# Editing a minibinder against an EthD domain-containing protein

The starting design was a helical minibinder of 94 residues, set against an EthD domain-containing protein from Mycenaceae.

Target sequence, possibly a single domain: MSHRTDRVRIVVLLKRKPTLSKEEFHKHWTETHGPLFSSLDVVKRNLLKYEQAHINDPVLQQIMQMIPGAPTADWDGMAIFEAESYAKVFEVFQSEEYSKVIIPDDEKFVDRANWQMLPFDLNTVVDK

Starting design: SEEEERRARRAARLLLRAMERADRRGSDREAVRVARRIFRSSRRRGRDSRMGRMLRLWAFYQADLERLRRSGRSTPESRRRVLREAIRLARKLV

Computed backbone of the complex, before any changes:
Amino acid sequence: MSHRTDRVRIVVLLKRKPTLSKEEFHKHWTETHGPLFSSLDVVKRNLLKYEQAHINDPVLQQIMQMIPGAPTADWDGMAIFEAESYAKVFEVFQSEEYSKVIIPDDEKFVDRANWQMLPFDLNTVVDK
Amino acid sequence: SEEEERRARRAARLLLRAMERADRRGSDREAVRVARRIFRSSRRRGRDSRMGRMLRLWAFYQADLERLRRSGRSTPESRRRVLREAIRLARKLV
Repeated sequence: MSHRTDRVRIVVLLKRKPTLSKEEFHKHWTETHGPLFSSLDVVKRNLLKYEQAHINDPVLQQIMQMIPGAPTADWDGMAIFEAESYAKVFEVFQSEEYSKVIIPDDEKFVDRANWQMLPFDLNTVVDK
Repeated sequence: SEEEERRARRAARLLLRAMERADRRGSDREAVRVARRIFRSSRRRGRDSRMGRMLRLWAFYQADLERLRRSGRSTPESRRRVLREAIRLARKLV
């Protein structure tokens, strides 16, 4: 099966606010931000899937110690969105609900100046 | 400035109207030209500005059209659906 074309996918790479520990970032994202985001009507209507990829900091640290000098990325998480179209994703981020509810919560734990957005397609090469 | 914001709103409305004409005509060639002109004149705008949001909407519209083309699902009907969704969202920005 080649690249999936039935939906669009976007990942947003996130960094924690410098004033938070990694543990505080992951806890807030899981327990507060996730439920809050999923409660929005525009999210329920527009997103087919929303997943939080929490960087496994202990495992990442072990890996980096085994490969000295390798280029490193300093991300704390990836928000992964799936929808029928890019317009559906755009509508979520531009909605009044998002601006009033989510952006203020983002400001508690996310370094919003340093996020990156990457649209991508899946090609499942091995599927067990 | 207030003058720059007034120009931005005018530009956003021009693009929206070109998109609406594209829906009636079945071709977005004019809207493409308008978007290109606006992009050149608004290079210094911030990400959160009205014009920045409109240009990002336009980019996502183009991305949705390209996805239809690459997947073999580009038809007059599917392109019109994508355009009409973009118009609906653009109206909220102007």

The binder's third helix lay across the target's Y86 and F90 and reached the strand residues V8 and I10. Its fourth helix met the target's A87, F90 and E91. All structures and outcomes here were predicted by computation, and none was measured. Each round edited the running best, initially the starting design.

## Round 1: R88→K

The binder's R88, on helix 4, formed a salt bridge with target E91. With lysine there, the modelled interface deteriorated sharply, and the binder could not be placed reliably. Since the charge was preserved, arginine's reach or its broad hydrogen-bonding tip may have mattered.

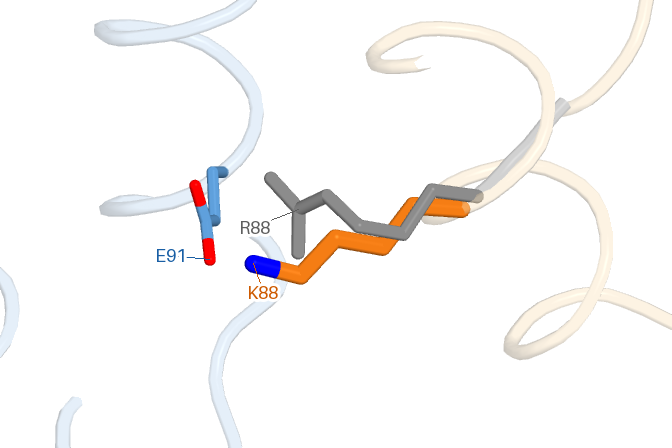
R88→K beside target E91, with the old side chain gray, the new one orange and target residues blue. The close-ups each come from a single predicted structure, whose polar contacts are dashed; the text goes by what most predictions agree on, which may be fewer bonds.

## Round 2: D64→Q

On helix 3, the binder's D64 rested against target S85 and Y86 and hydrogen-bonded to the backbone of Y86 and A87. The glutamine variant was expected to be a much weaker binder. No dependable arrangement emerged. Aspartate is good at accepting hydrogen bonds from exposed backbone amides at the start of a helix, and a longer, neutral side chain probably fitted that role poorly.

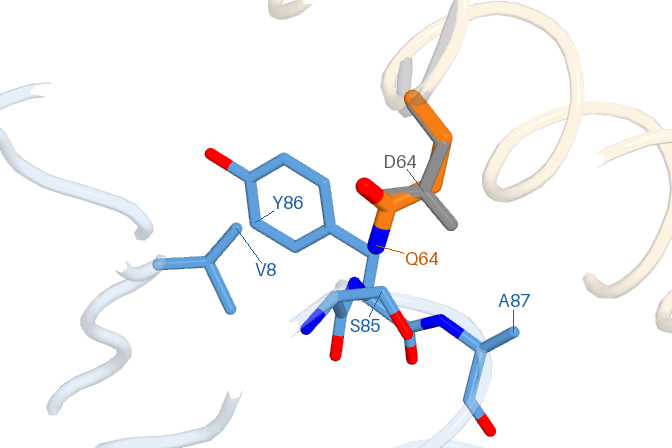
D64→Q overlaid on the earlier design's pose, with target V8, S85, Y86 and A87.

## Round 3: L57→V

The binder's L57, on helix 3, leaned on target F90. Valine made the modelled interface deteriorate badly, leaving the binder's position uncertain. It may have been too short to reach the ring, and it is also less favorable in a helix.

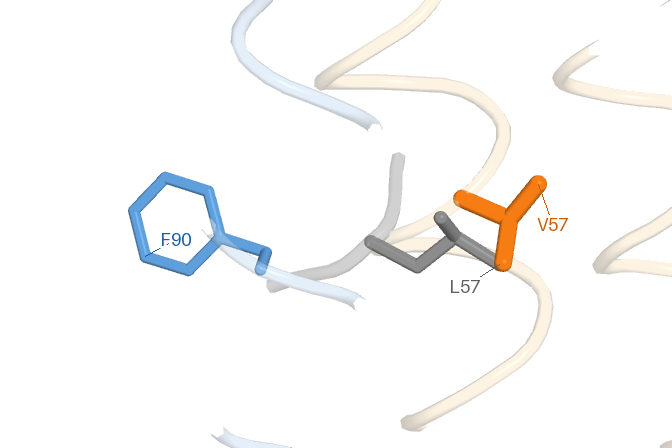
L57→V beside target F90.

## Round 4: D64→R

Arginine replaced the binder's D64, the partner of the target backbone at Y86 and A87. A far weaker binder was expected, and no trustworthy placement was found. Arginine's long, positive side chain donates hydrogen bonds, a likely mismatch for amides that need an acceptor.

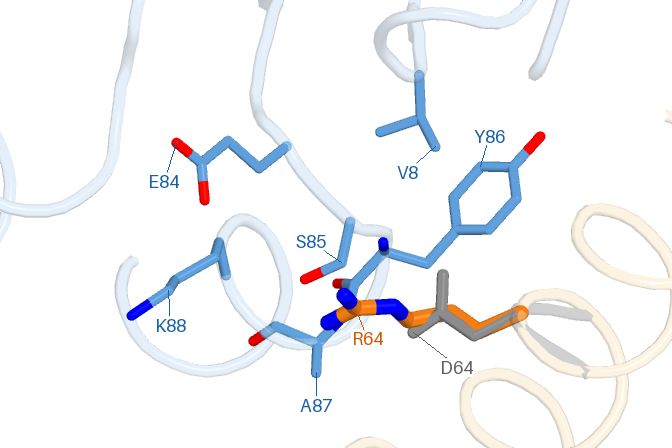
D64→R overlaid on the earlier design's pose, with target V8 and E84 through K88.

## Round 5: R56→M

The binder's R56, on helix 3, only grazed target F90 and Q94. With methionine, the modelled interface improved greatly, and this variant became the running best.

M56 settled against target F90, suggesting that a flexible, nonpolar side chain suited this aromatic surface better than a charged one. Elsewhere, binder D48 gained a salt bridge to target R112 and binder R67 met target Y86, while binder S71 lost contact with target T5. Some of the benefit may have come from these wider adjustments.

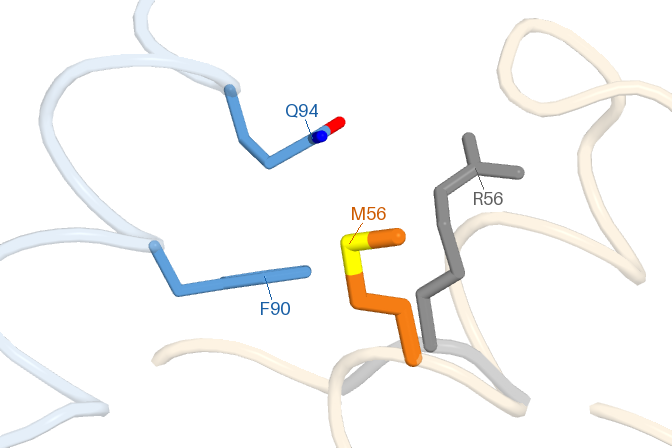
R56→M with target F90 and Q94.

## Round 6: E66→R

The binder's E66, on helix 3, had no consistent target partner. Reversing its charge left the modelled interface about as good as before, and the edit was not kept. Arginine found no partner either, which probably explains the tolerance.

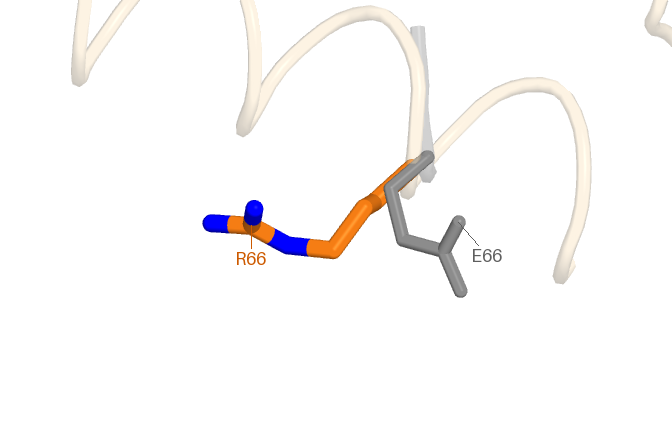
E66→R, with no target residue near enough to draw.

## Round 7: R47→P

The binder's loop residue R47 touched target W115 and hydrogen-bonded to the backbone of target R112, close to that residue's positive charge. The proline variant was expected to bind about equally well and was not carried forward. Only the W115 contact remained, so relief from charge repulsion may have offset the lost hydrogen bond.

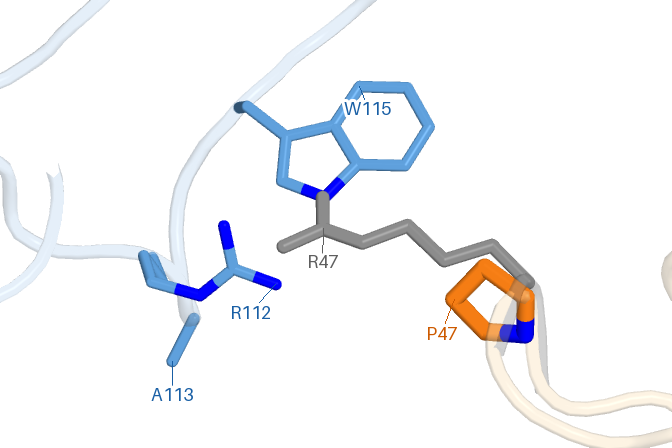
R47→P with target R112, A113 and W115.

## Round 8: D64→E

Glutamate lengthened the binder's D64, which bonded to the target backbone at Y86 and A87, by one carbon. The modelled interface deteriorated severely.

E64 still touched target S85 and Y86 and kept the Y86 hydrogen bond, but lost the bond to A87. Binder R67 also left target Y86, while binder E85 met target A87. Negative charge alone was apparently insufficient without aspartate's geometry.

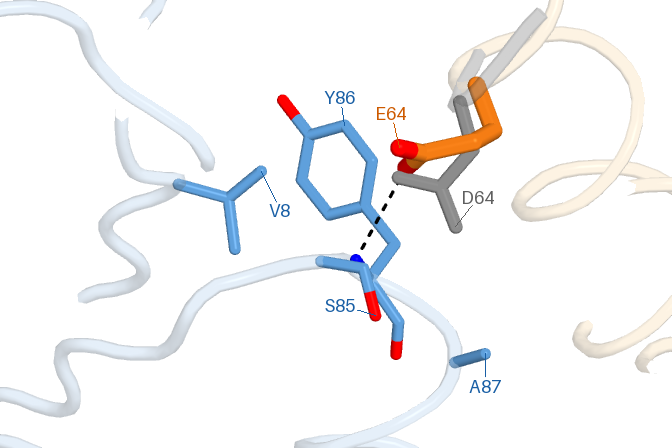
D64→E with target V8, S85, Y86 and A87.

## Round 9: L89→F

On helix 4, the binder's L89 nestled against target A87, F90 and E91. Phenylalanine was expected to make a much weaker binder, and the complex had no clear arrangement. The rigid ring was perhaps too bulky for the space that leucine filled.

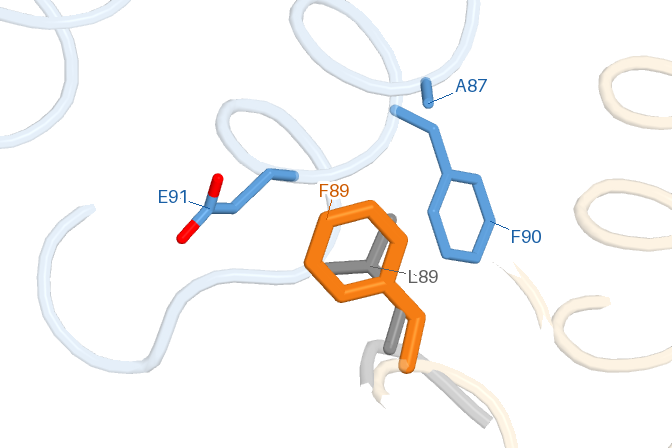
L89→F with target A87, F90 and E91.

## Round 10: F60→E

The binder's F60, on helix 3, covered target I10, Y86 and F90. The modelled interface deteriorated drastically with glutamate, and no convincing binding position remained. The likely cost was removing a large nonpolar surface while bringing a charge into a hydrophobic patch.

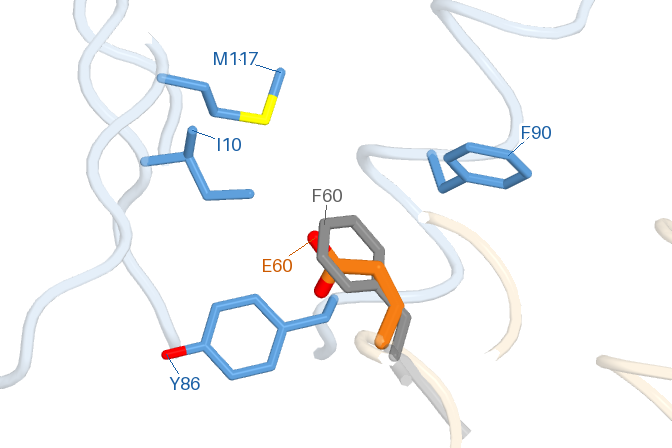
F60→E with target I10, Y86, F90 and M117.

## Round 11: A63→L

The binder's small A63, on helix 3, sat against target Y86. The leucine variant was expected to be a weaker binder. L63 still touched that tyrosine, but binder R67 no longer did, and binder F60 reached target M117. The extra bulk may have shifted the helix into a poorer fit.

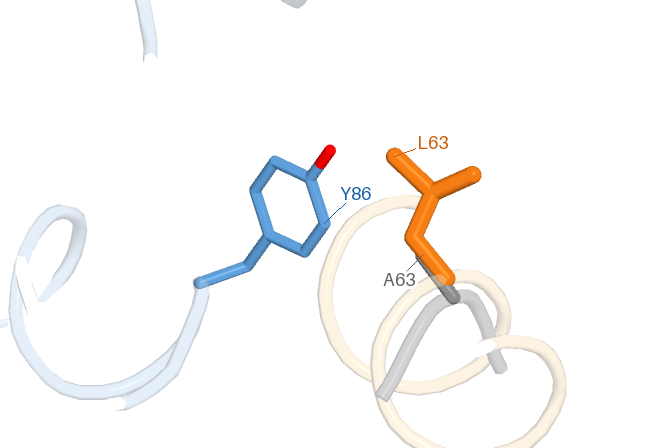
A63→L beside target Y86.

## Round 12: L93→M

Near the end of helix 4, the binder's L93 contacted target F90. Methionine left predicted binding essentially unchanged and was not adopted. It only brushed the ring, suggesting that close packing from this position contributed little.

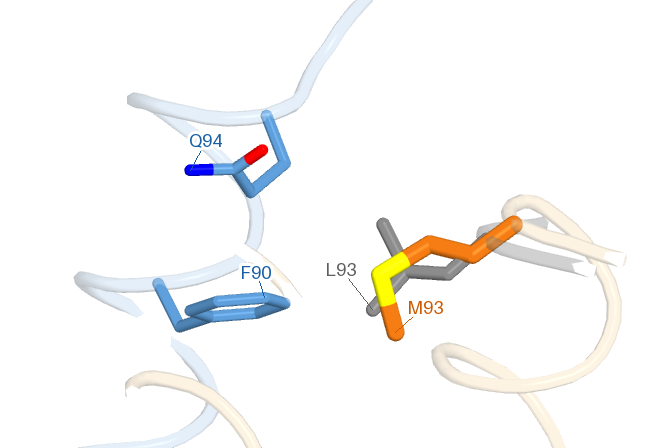
L93→M with target F90 and Q94.

## Round 13: D64→V

Valine took the place of the binder's D64 beside the target backbone at Y86 and A87. The modelled interface deteriorated steeply, with no reliable placement. Valine's side chain cannot accept hydrogen bonds, so it presumably left those amides unsatisfied.

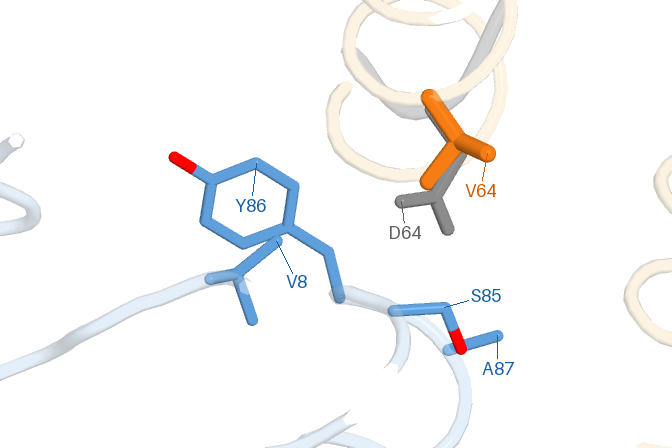
D64→V overlaid on the earlier design's pose, with target V8, S85, Y86 and A87.

## Round 14: D48→N

The binder's loop residue D48 formed a salt bridge with target R112. With asparagine, expected binding was about the same, and the running best stood. N48 made no lasting target contact, so the bridge was probably dispensable.

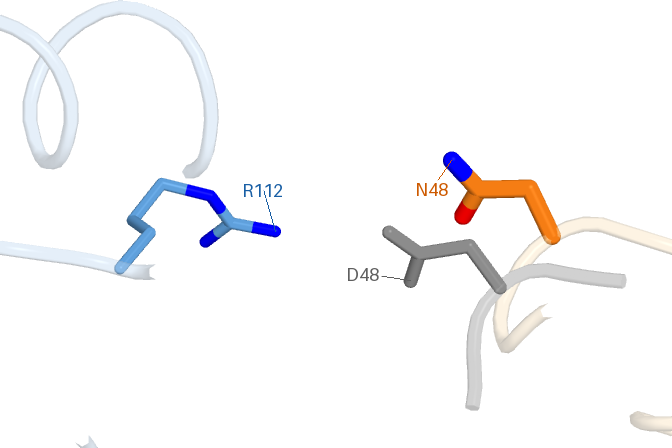
D48→N beside target R112.

## Round 15: R67→H

The binder's R67, on helix 3, hydrogen-bonded to the target backbone at T5 and E84 and lay against V8 and Y86. The histidine variant was expected to be a stronger binder and became the running best.

H67 kept the target T5 hydrogen bond and V8 contact, gave up E84 and Y86, and added packing against T5. Binder R47, F60 and R70 also gained packing against target R112, M117 and M1, respectively. A shorter, largely neutral side chain may have let the surfaces settle together more snugly.

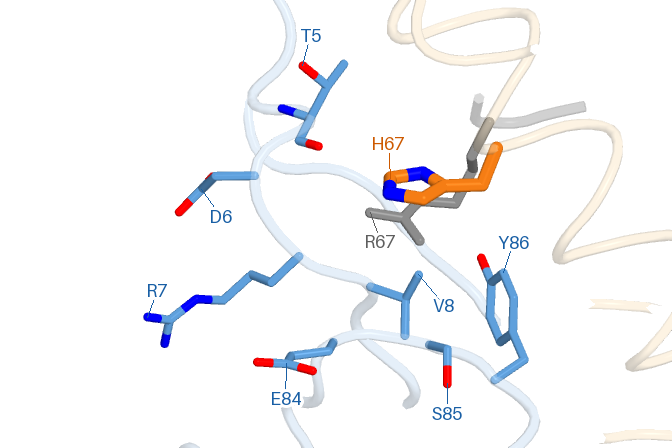
R67→H with target T5 through V8 and E84 through Y86.

## Round 16: R13→E

On helix 1, the binder's R13 made no persistent target contact. The modelled interface neither improved nor deteriorated appreciably with glutamate, so arginine stayed. E13 also lacked a partner, as would be expected away from the binding face.

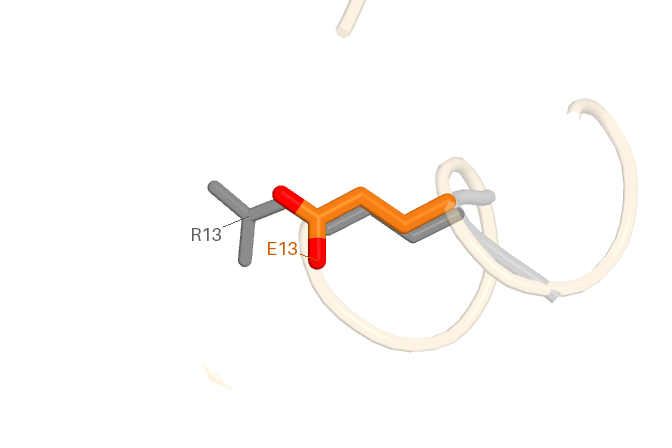
R13→E, with no target residue within drawing range.

## Round 17: R70→K

The binder's R70, on helix 3, touched target M1 and formed a salt bridge with target D121. Lysine was expected to give a comparable binder and was not retained. Both interactions survived, suggesting that either long, positive side chain could serve.

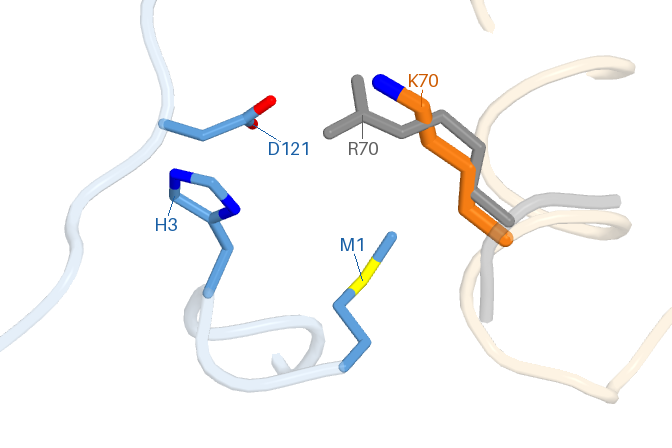
R70→K with target M1, H3 and D121.

## Round 18: A63→D

Aspartate replaced the binder's A63 against target Y86. The modelled interface deteriorated. D63 still touched the tyrosine, so the contacts alone did not explain the decline. Taken with the leucine result, it suggested limited room, perhaps with an added cost for burying charge.

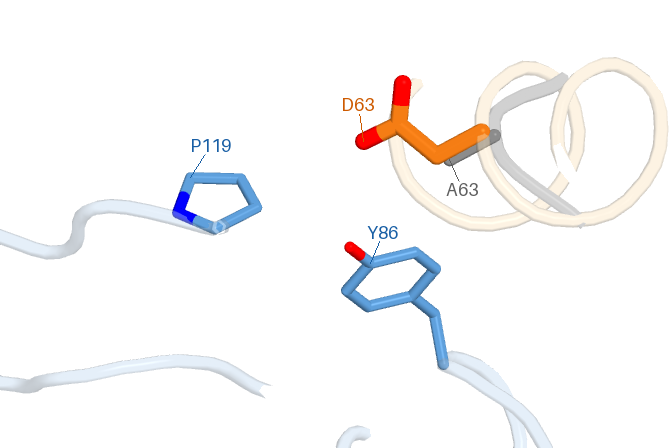
A63→D with target Y86 and P119.

## Round 19: H67→Q

The binder's H67 lay against target T5 and V8 and bonded to the T5 backbone. With glutamine, the modelled interface held about level, and histidine stayed. Q67 preserved the hydrogen bond and V8 contact, although both it and binder S71 lost packing against target T5. Another polar side chain shorter than arginine apparently sufficed.

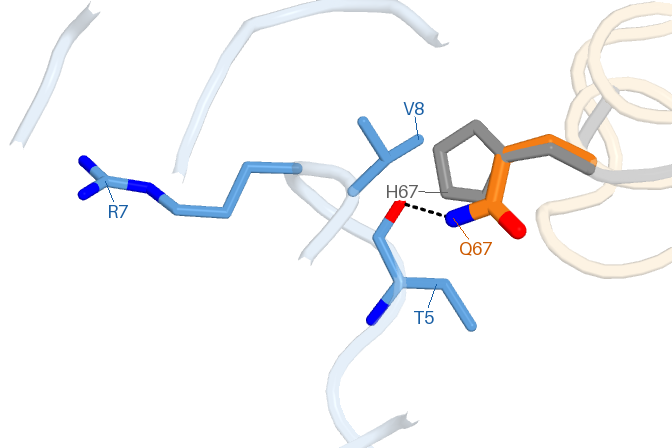
H67→Q with target T5, R7 and V8.

## The resulting design: R56→M + R67→H

The best design overall carried R56→M + R67→H. It had a confidently predicted interface and was expected to be a much stronger binder than the starting design.

Final sequence: SEEEERRARRAARLLLRAMERADRRGSDREAVRVARRIFRSSRRRGRDSRMGRMLMLWAFYQADLEHLRRSGRSTPESRRRVLREAIRLARKLV

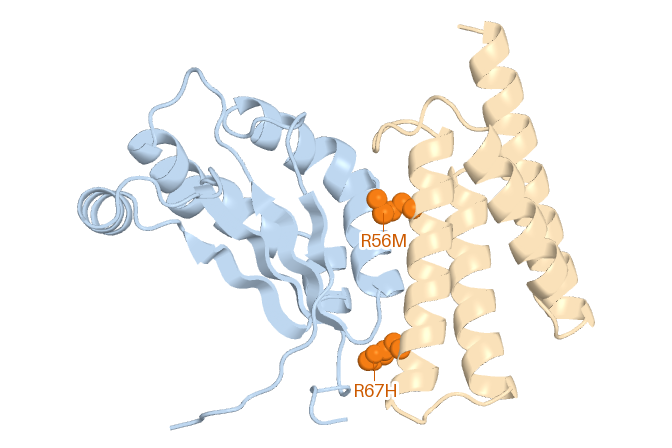
The whole final complex, with the target pale blue, the binder pale orange and the side chains from R56→M + R67→H as orange spheres.

## What this target wants from a binder

The predictions favored nonpolar cover for the target patch around I10, Y86 and F90. On the binder, that meant methionine at 56, leucines at 57 and 89, phenylalanine at 60 and a small alanine at 63. Shape appeared to matter too, since even nonpolar replacements at 57, 63 and 89 fared poorly.

Around that patch, they favored binder D64 against the target backbone at Y86 and A87, binder R88 opposite target E91, and histidine or glutamine at binder position 67 beside target T5 and V8. Binder positions 13, 47, 48, 66, 70 and 93 each tolerated the one replacement tried.

The predictions argued against replacing the binder's D64, even with glutamate, swapping R88 for lysine, shortening L57, enlarging A63 or L89, or placing charge at 56, 60 or 63.